The target was a Nif11 domain-containing protein from Synechococcus elongatus.

Target sequence: MSSEQVLRFLEDAAISKELRDKFAAVSDVSDFLLVAQRSGYTFTSEEFIHTITELSHATPVRRPTGVWRWLRTIPNPMELERQRRAQESAAE

Starting minibinder sequence: QSEKERIEEYLESFSELFEQYGMSPIFIYELRKKARESKEALLEFVKQSKKRFLKAVKKAKSRKERLGYAFAYQMLDDLEEELEKMIANQ

A model of the two together, with the target as the first chain:
Amino acid sequence: MSSEQVLRFLEDAAISKELRDKFAAVSDVSDFLLVAQRSGYTFTSEEFIHTITELSHATPVRRPTGVWRWLRTIPNPMELERQRRAQESAAE
Amino acid sequence: QSEKERIEEYLESFSELFEQYGMSPIFIYELRKKARESKEALLEFVKQSKKRFLKAVKKAKSRKERLGYAFAYQMLDDLEEELEKMIANQ
């Protein structure tokens, strides 16, 4: 369902520079979600974060490469969530 | 960080990905063999392998297979770019 949309997005972004280039002008999370929707991928921030978190627990990637490295270069819900988690750890 | 260390990090990342997605370790063996030969041999193997993995994405029967093959394709694309930079700087 919605997690399926996130997975499909990640698969397609991994193999399509054309798709990745559509995000070049994204300036915030709202822009990210809108560009994804216009590209045919409908999901919420919560669904995006949940799906990526589940993938990360299943894949112990030592260093961000591929689609993960690309995602770190644009505003997206997971980068905002990483900031939130980092703040929570520092506040403890 | 040396070129050899950077290439080894990619090879380790490929191994981890292949283990998680149940993909054939024979590819990792071939990748390491080419890496020992030369950067140029590795680059050529990477270019050919990208074509194979893109076909595998299209033929995949399950989500797990598609994810594994798609992520492998992107890692090969990253490695290709890095090898081209390394060779250009010789």

All structures and binding outcomes described here were predicted by computation rather than measured.

The first candidate put phenylalanine in place of Gln74 and aspartate in place of Met75, both on the binder's fourth helix. Predicted binding went down sharply. Gln74 had rested against target Ala14, Gly66 and Val67, while Met75 had grazed target Thr65. The mutated binder could not be placed reliably, so there were no new contacts to explain the loss. The starting design remained the incumbent, the base for further mutations.

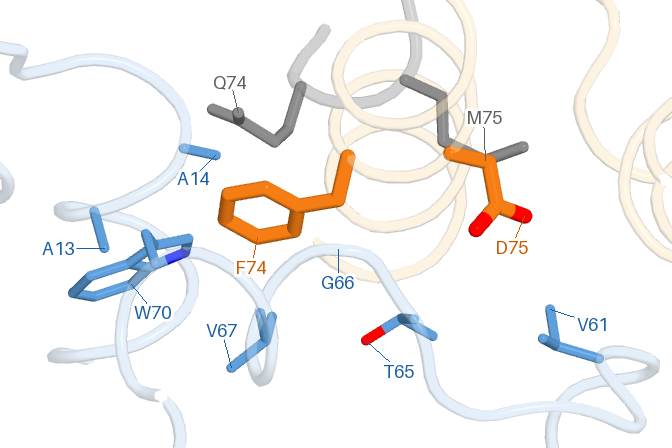
Phenylalanine in place of Gln74 and aspartate in place of Met75 near target Ala14, Thr65, Gly66 and Val67, with old side chains gray, new ones orange and target residues blue. The close-ups each come from a single predicted structure, whose polar contacts are dashed; the discussion ignores those that don't recur across predictions.

With phenylalanine in place of Glu16 on the binder's first helix and tyrosine in place of Arg63 on its fourth, predicted affinity turned out far lower. Glu16 had only brushed target Pro60 and Val61, but binder Arg63 had formed salt bridges with target Glu4 and Glu11 and lain against Leu7. No dependable complex emerged. Removing a positive charge from that acidic patch was a plausible cause, though the two mutations were not separated.

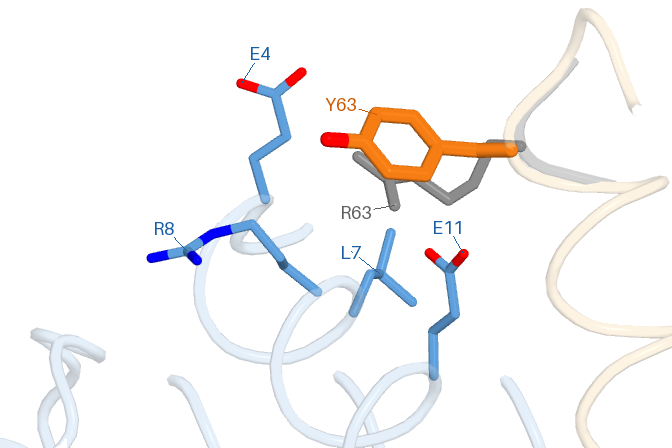
Tyrosine in place of binder Arg63, beside target Glu4, Leu7, Arg8 and Glu11.

A quick pass on proline in place of binder Arg63 and isoleucine in place of Arg66 suggested severe harm to modelled binding. Between them, these fourth-helix arginines had paired with target Glu4, Glu11 and Asp12. Neither replacement could supply a charge, and proline might also have disturbed the helix. The binder's position became uncertain.

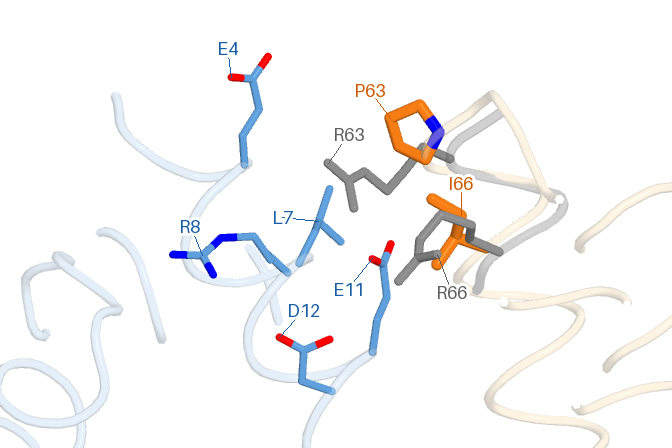
Proline in place of binder Arg63 and isoleucine in place of Arg66, near target Glu4, Glu11 and Asp12.

When the binder received aspartate in place of Glu16, phenylalanine in place of Arg63 and proline in place of Glu81, computed binding fell steeply. No trustworthy arrangement was found. Phenylalanine could not preserve the salt bridges to target Glu4 and Glu11. Glu81 had hardly reached target Arg69, but proline, lacking a backbone amide hydrogen, could have weakened the fourth helix there.

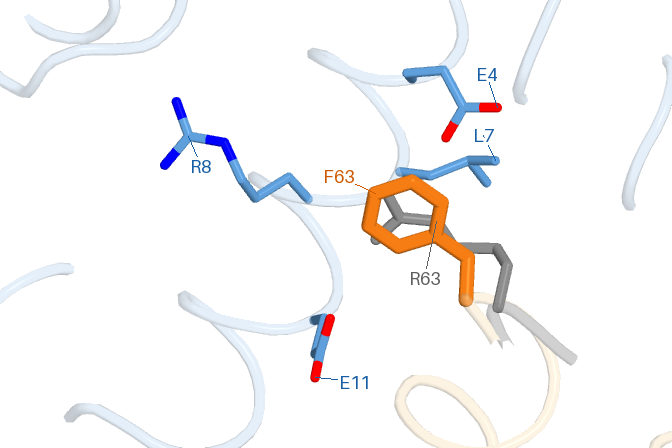
Phenylalanine in place of binder Arg63, with target Glu4, Leu7, Arg8 and Glu11.

Expected affinity following aspartate in place of Glu9, tryptophan in place of Phe71 and phenylalanine in place of Tyr73 came out much lower. Glu9 had made no lasting contact. On the fourth helix, Phe71 had nestled among target Leu10, Val67 and Trp68, and Tyr73 had leaned on target Ile15. Tryptophan may have been too bulky for that hydrophobic cluster, but the complex was too uncertain to tell.

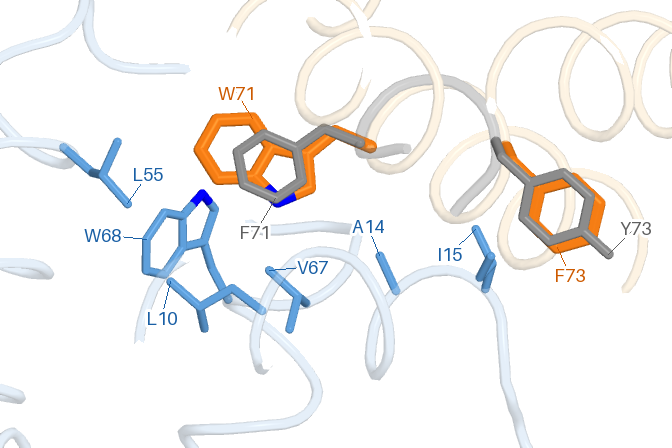
Tryptophan in place of Phe71 and phenylalanine in place of Tyr73, near target Leu10, Ile15, Val67 and Trp68.

A look at aspartate in place of Glu16 and phenylalanine in place of Gln74 indicated a large gain in predicted binding. Asp16 formed a salt bridge with target Arg62, where glutamate had merely skimmed the loop. Phe74 kept glutamine's contacts with target Ala14, Gly66 and Val67 and added Arg20 and Trp70, suggesting that the ring filled this largely nonpolar site better. Phe74 had also been in the first candidate, so its value apparently depended on the accompanying mutations. Asp16 and Phe74 were both carried forward in the new incumbent.

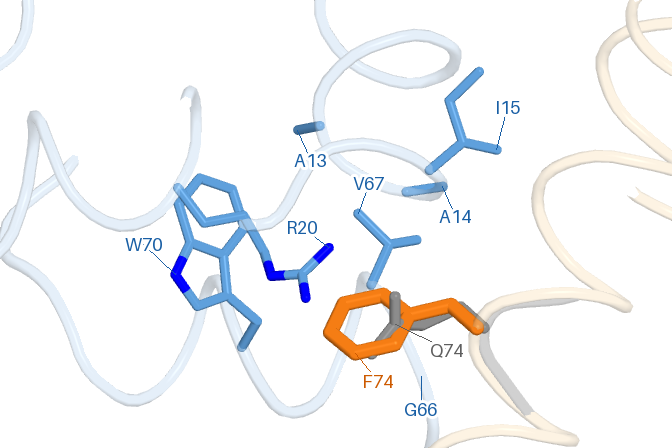
Phenylalanine in place of Gln74, among target Ala14, Arg20, Gly66, Val67 and Trp70.

With glutamate in place of both Phe74 and Asp78, modelled binding dropped far below the incumbent's. Glu74 made a salt bridge with target Arg20 but lost the ring's contact with Trp70. Glu78 retained aspartate's hydrogen bond to the target Gly66 backbone and its salt bridge with Arg69. The added ion pair probably did not repay the cost of putting a charge where an aromatic ring had sat.

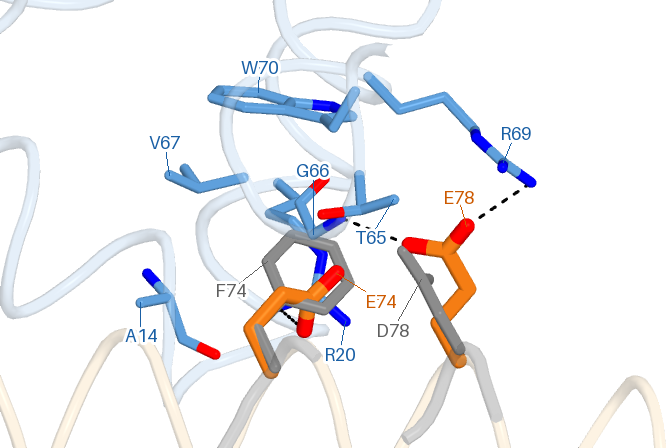
Glutamate in place of Phe74 and Asp78, near target Arg20, Gly66, Arg69 and Trp70.

Computed affinity after leucine in place of both Tyr21 and Tyr73 proved much lower. Tyr21, on the first helix, had lightly touched target Leu55, and Tyr73 had lain against target Ile15. Leucine offered a hydrophobic surface without tyrosine's flat ring or reach, but with no reliable placement of the binder, the cause stayed unclear.

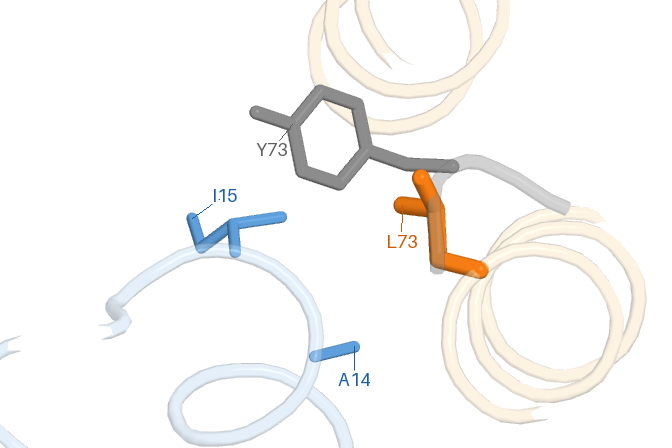
Leucine in place of Tyr73, beside target Ala14 and Ile15.

A check of glutamate in place of Asp16 and phenylalanine in place of Asp78 pointed to a large loss of predicted binding. Glu16 preserved the salt bridge with target Arg62. Phe78 lay against target Thr65 and Arg69 but gave up the hydrogen bond to Gly66 and the charge pairing with Arg69. Those polar losses seemed the likelier cause, despite new contacts from binder Phe71 to target Leu55 and from binder Asp77 to target Arg20.

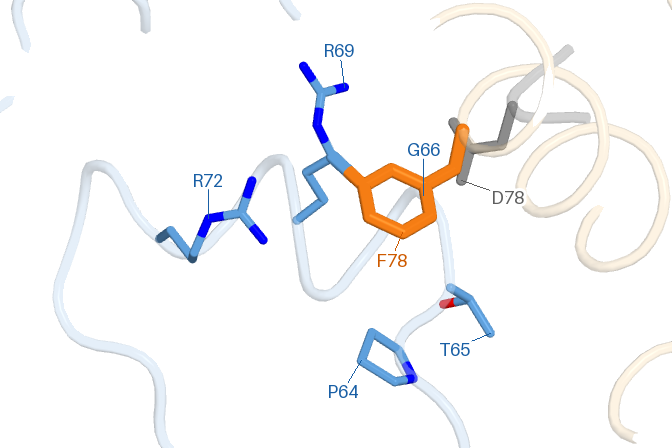
Phenylalanine in place of Asp78, with target Thr65, Gly66 and Arg69.

The next candidate put alanine in place of Glu65, methionine in place of Leu67 and aspartate in place of Met75, all on the fourth helix. Predicted binding went up. Binder position 65 had no steady contact before or after. The longer, flexible Met67 kept leucine's contacts with target Leu7 and Glu11 and also reached Leu55. Where Met75 had simply rested on target Thr65, Asp75 hydrogen-bonded to it and to the Gly66 backbone. Either gain could have helped, and all three mutations passed into the new incumbent.

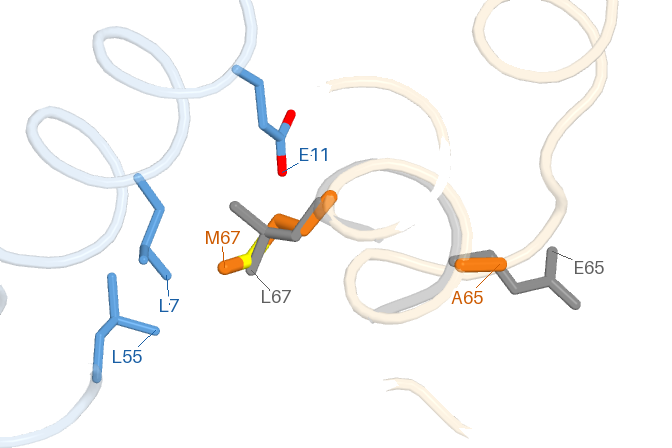
Methionine in place of Leu67 and alanine in place of Glu65, with target Leu7, Glu11 and Leu55.

Following valine in place of Gln20, leucine in place of Met67 and glutamate in place of Phe74, expected affinity turned out far lower. The binder had no well-defined position. Valine could not reproduce the side-chain hydrogen bonding of Gln20, on the first helix, with target Thr59. Earlier, Leu67 had fallen short of target Leu55 and Glu74 had missed target Trp70, so several losses may have combined.

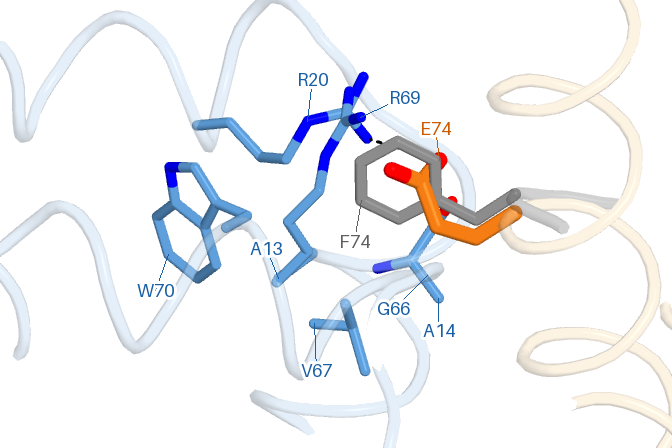
Glutamate in place of Phe74, near target Ala14, Arg20, Val67 and Trp70.

On a quick pass, serine in place of Asp16 and tyrosine in place of Arg66 seemed to hurt modelled binding badly. Asp16 had contacted target Pro60 and paired with Arg62, whereas serine only grazed Thr59 and Pro60. Tyr66 kept arginine's contact with target Glu11 and hydrogen-bonded to Asp12. Binder Glu12 also lost target Arg62, and packing thinned at target Leu7 and Ile15, suggesting a broadly loosened interface.

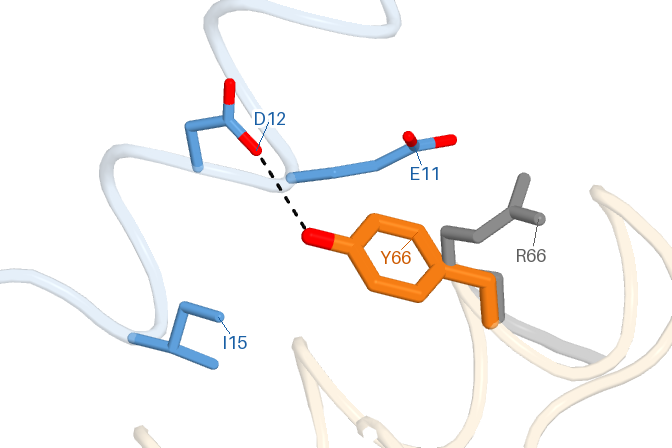
Tyrosine in place of Arg66, beside target Glu11, Asp12 and Ile15.

With asparagine in place of Asp16 and valine in place of Phe74, computed binding went far down. Neutral Asn16 lost target Pro60 and Arg62. Val74 still touched target Ala14 and Gly66 but appeared too short to reach Arg20, Val67 or Trp70. The first helix gained contacts with target Pro64, Thr65 and Arg69, while binder Glu9 and Glu12 lost their salt bridges to target Arg63 and Arg62, respectively.

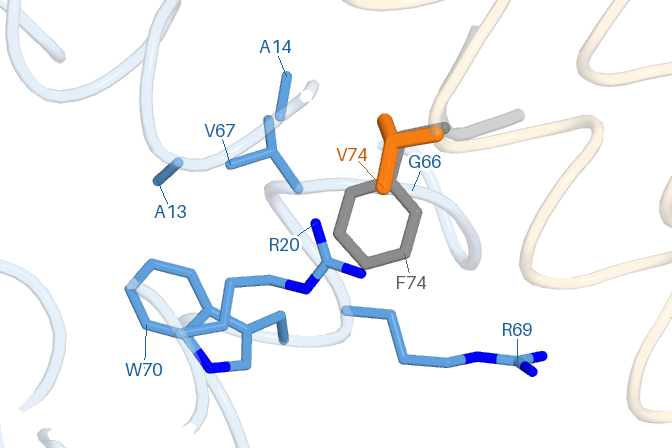
Valine in place of Phe74, among target Ala14, Arg20, Gly66 and Trp70.

Predicted affinity with methionine in place of Gln20 and leucine in place of Phe71 came out much lower. Met20 exchanged the hydrogen bond to target Thr59 for packing against Ala58 and Thr59. Leu71 held target Val67 and Trp68 but lost Leu10 and Ala14, and binder Met67 slipped off target Leu55. An underfilled hydrophobic site and the missing hydrogen bond were both plausible causes.

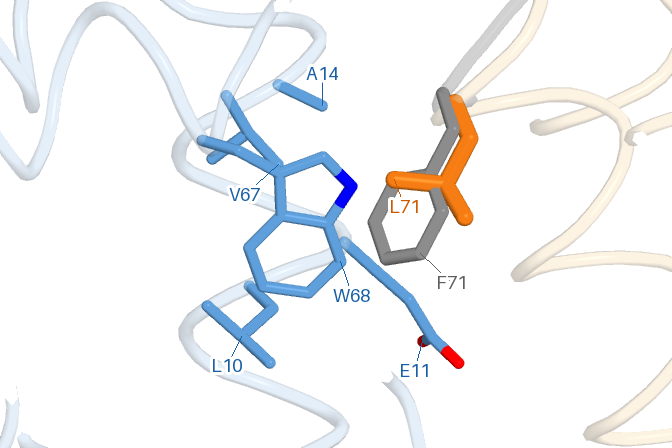
Leucine in place of Phe71, with target Leu10, Ala14, Val67 and Trp68.

A look at glutamine in place of each of Tyr10, Ser13 and Phe74 suggested a heavy cost to modelled binding. Gln10 lost tyrosine's contact with target Thr65. Gln13 engaged the loop more closely than serine had, hydrogen-bonding through backbone to target Arg63 and touching Pro64. Gln74 bonded to the target Val67 backbone but lost Trp70. The first helix's salt bridges to target Arg62 and Arg63 also vanished, and the new hydrogen bonds apparently could not compensate.

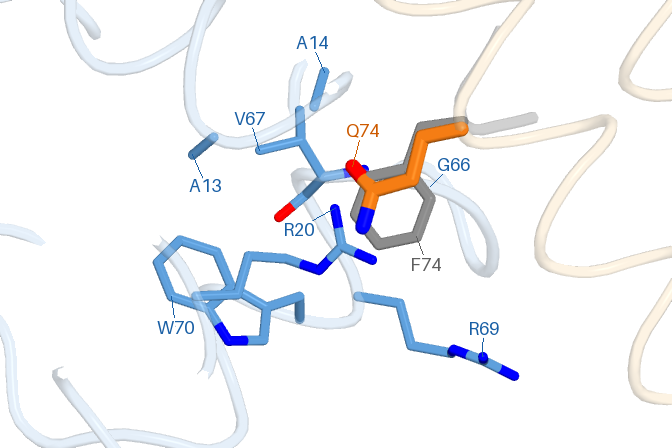
Glutamine in place of Phe74, near target Ala14, Arg20, Val67 and Trp70.

When methionine went in place of Phe74 and phenylalanine in place of Asp75, expected binding fell sharply. Met74 reached the same target residues as the ring had. Phe75 lay against target Thr65, Gly66 and Trp68 but could not make aspartate's hydrogen bonds, which may have anchored that loop. Binder Met67 and Phe71 also lost touch with target Leu55 and Ala14, respectively.

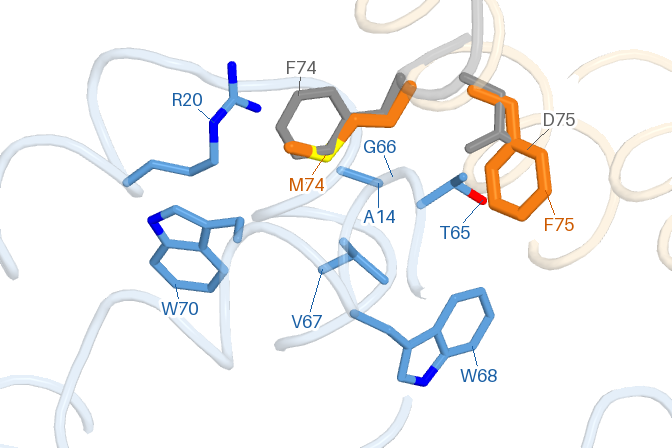
Methionine in place of Phe74 and phenylalanine in place of Asp75, near target Thr65, Gly66, Trp68 and Trp70.

Computed affinity following leucine in place of Met67 and glutamate in place of both Phe74 and Asp78 proved far lower. Leu67 lost target Leu55, and Glu74 again traded target Trp70 for a salt bridge with Arg20. Glu78 kept the polar links to target Gly66 and Arg69. The first helix gained hydrogen bonds to the target loop but lost its salt bridges there, which probably compounded the poorer hydrophobic packing.

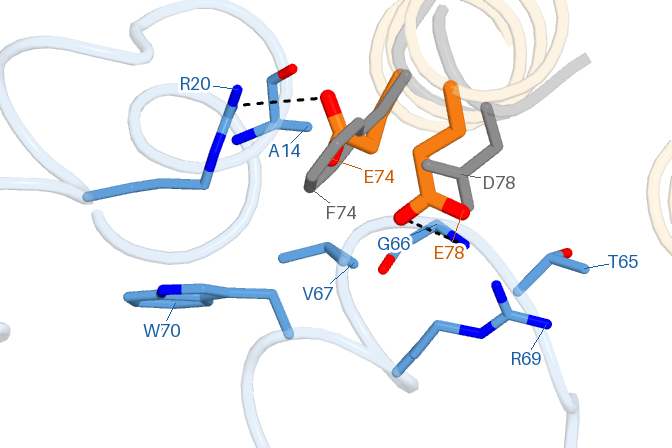
Glutamate in place of Phe74 and Asp78, with target Ala14, Arg20, Gly66, Arg69 and Trp70.

A check of tyrosine in place of Phe71 and histidine in place of Asp78 indicated much weaker predicted binding. Tyr71 lost target Leu10 and picked up Gly66, perhaps shifting to accommodate its hydroxyl. His78 still touched target Arg69, but without the salt bridge or the hydrogen bond to Gly66. Salt bridges elsewhere were reshuffled, and neither mutation could be singled out.

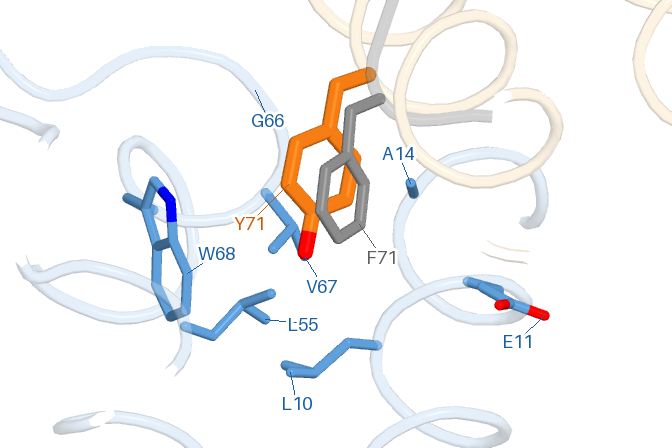
Tyrosine in place of Phe71, among target Leu10, Ala14, Gly66, Val67 and Trp68.

With aspartate in place of binder Glu12, tryptophan in place of Phe74 and isoleucine in place of Asp78, modelled binding went down steeply. The shorter acid at position 12 no longer reached target Arg62. Trp74 kept phenylalanine's contacts and added target Ala13, while Ile78 lost target Arg69 and only brushed Gly66. The lost polar interactions seemed to outweigh anything the larger ring offered.

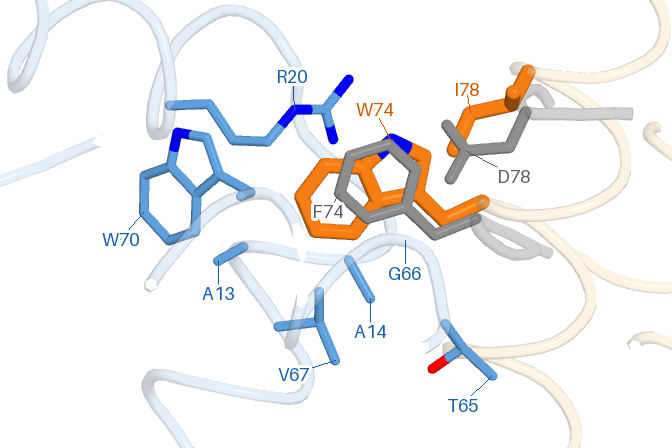
Tryptophan in place of Phe74 and isoleucine in place of Asp78, near target Ala13, Arg20, Gly66 and Trp70.

The best design overall was the incumbent carrying Asp16, Ala65, Met67, Phe74 and Asp75, which was predicted to bind far better than the starting design.

Final sequence: QSEKERIEEYLESFSDLFEQYGMSPIFIYELRKKARESKEALLEFVKQSKKRFLKAVKKAKSRKARMGYAFAYFDLDDLEEELEKMIANQ

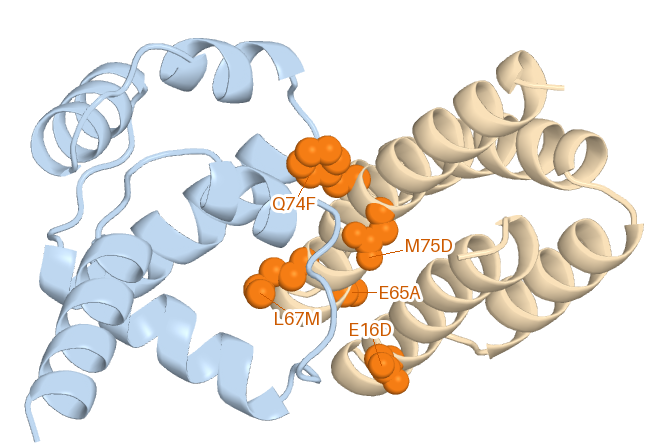
The whole final complex, with the target pale blue, the binder pale orange and side chains that differ from the start as orange spheres.

The predictions favored a binder whose fourth helix presented a hydrophobic center flanked by charges. In the center, Met67 reached target Leu7 and Leu55, Phe71 sat among target Leu10, Ala14, Val67 and Trp68, and Phe74 extended to target Arg20 and Trp70. Alongside, binder Leu54, Val57 and Tyr73 covered target Ile15. At one end, binder Arg63 paired with target Glu4 and Glu11. At the other, the short acids Asp75 and Asp78 hydrogen-bonded to the target Gly66 backbone and engaged Thr65 and Arg69, respectively. On the first helix, the favored residues were acids at 9, 12 and 16, facing target Arg62 and Arg63, and glutamine at 20, bonding to target Thr59.

The predictions disfavored candidates that removed the positive charge at binder position 63, replaced phenylalanine at 71 or 74, took the acid from 16, 75 or 78, or put proline in the fourth helix. Every candidate combined mutations, so these preferences remained inferences, and context mattered: Phe74 and Asp75 were predicted to bind poorly as a pair in the starting design, yet both belonged to the best design alongside Asp16, Ala65 and Met67.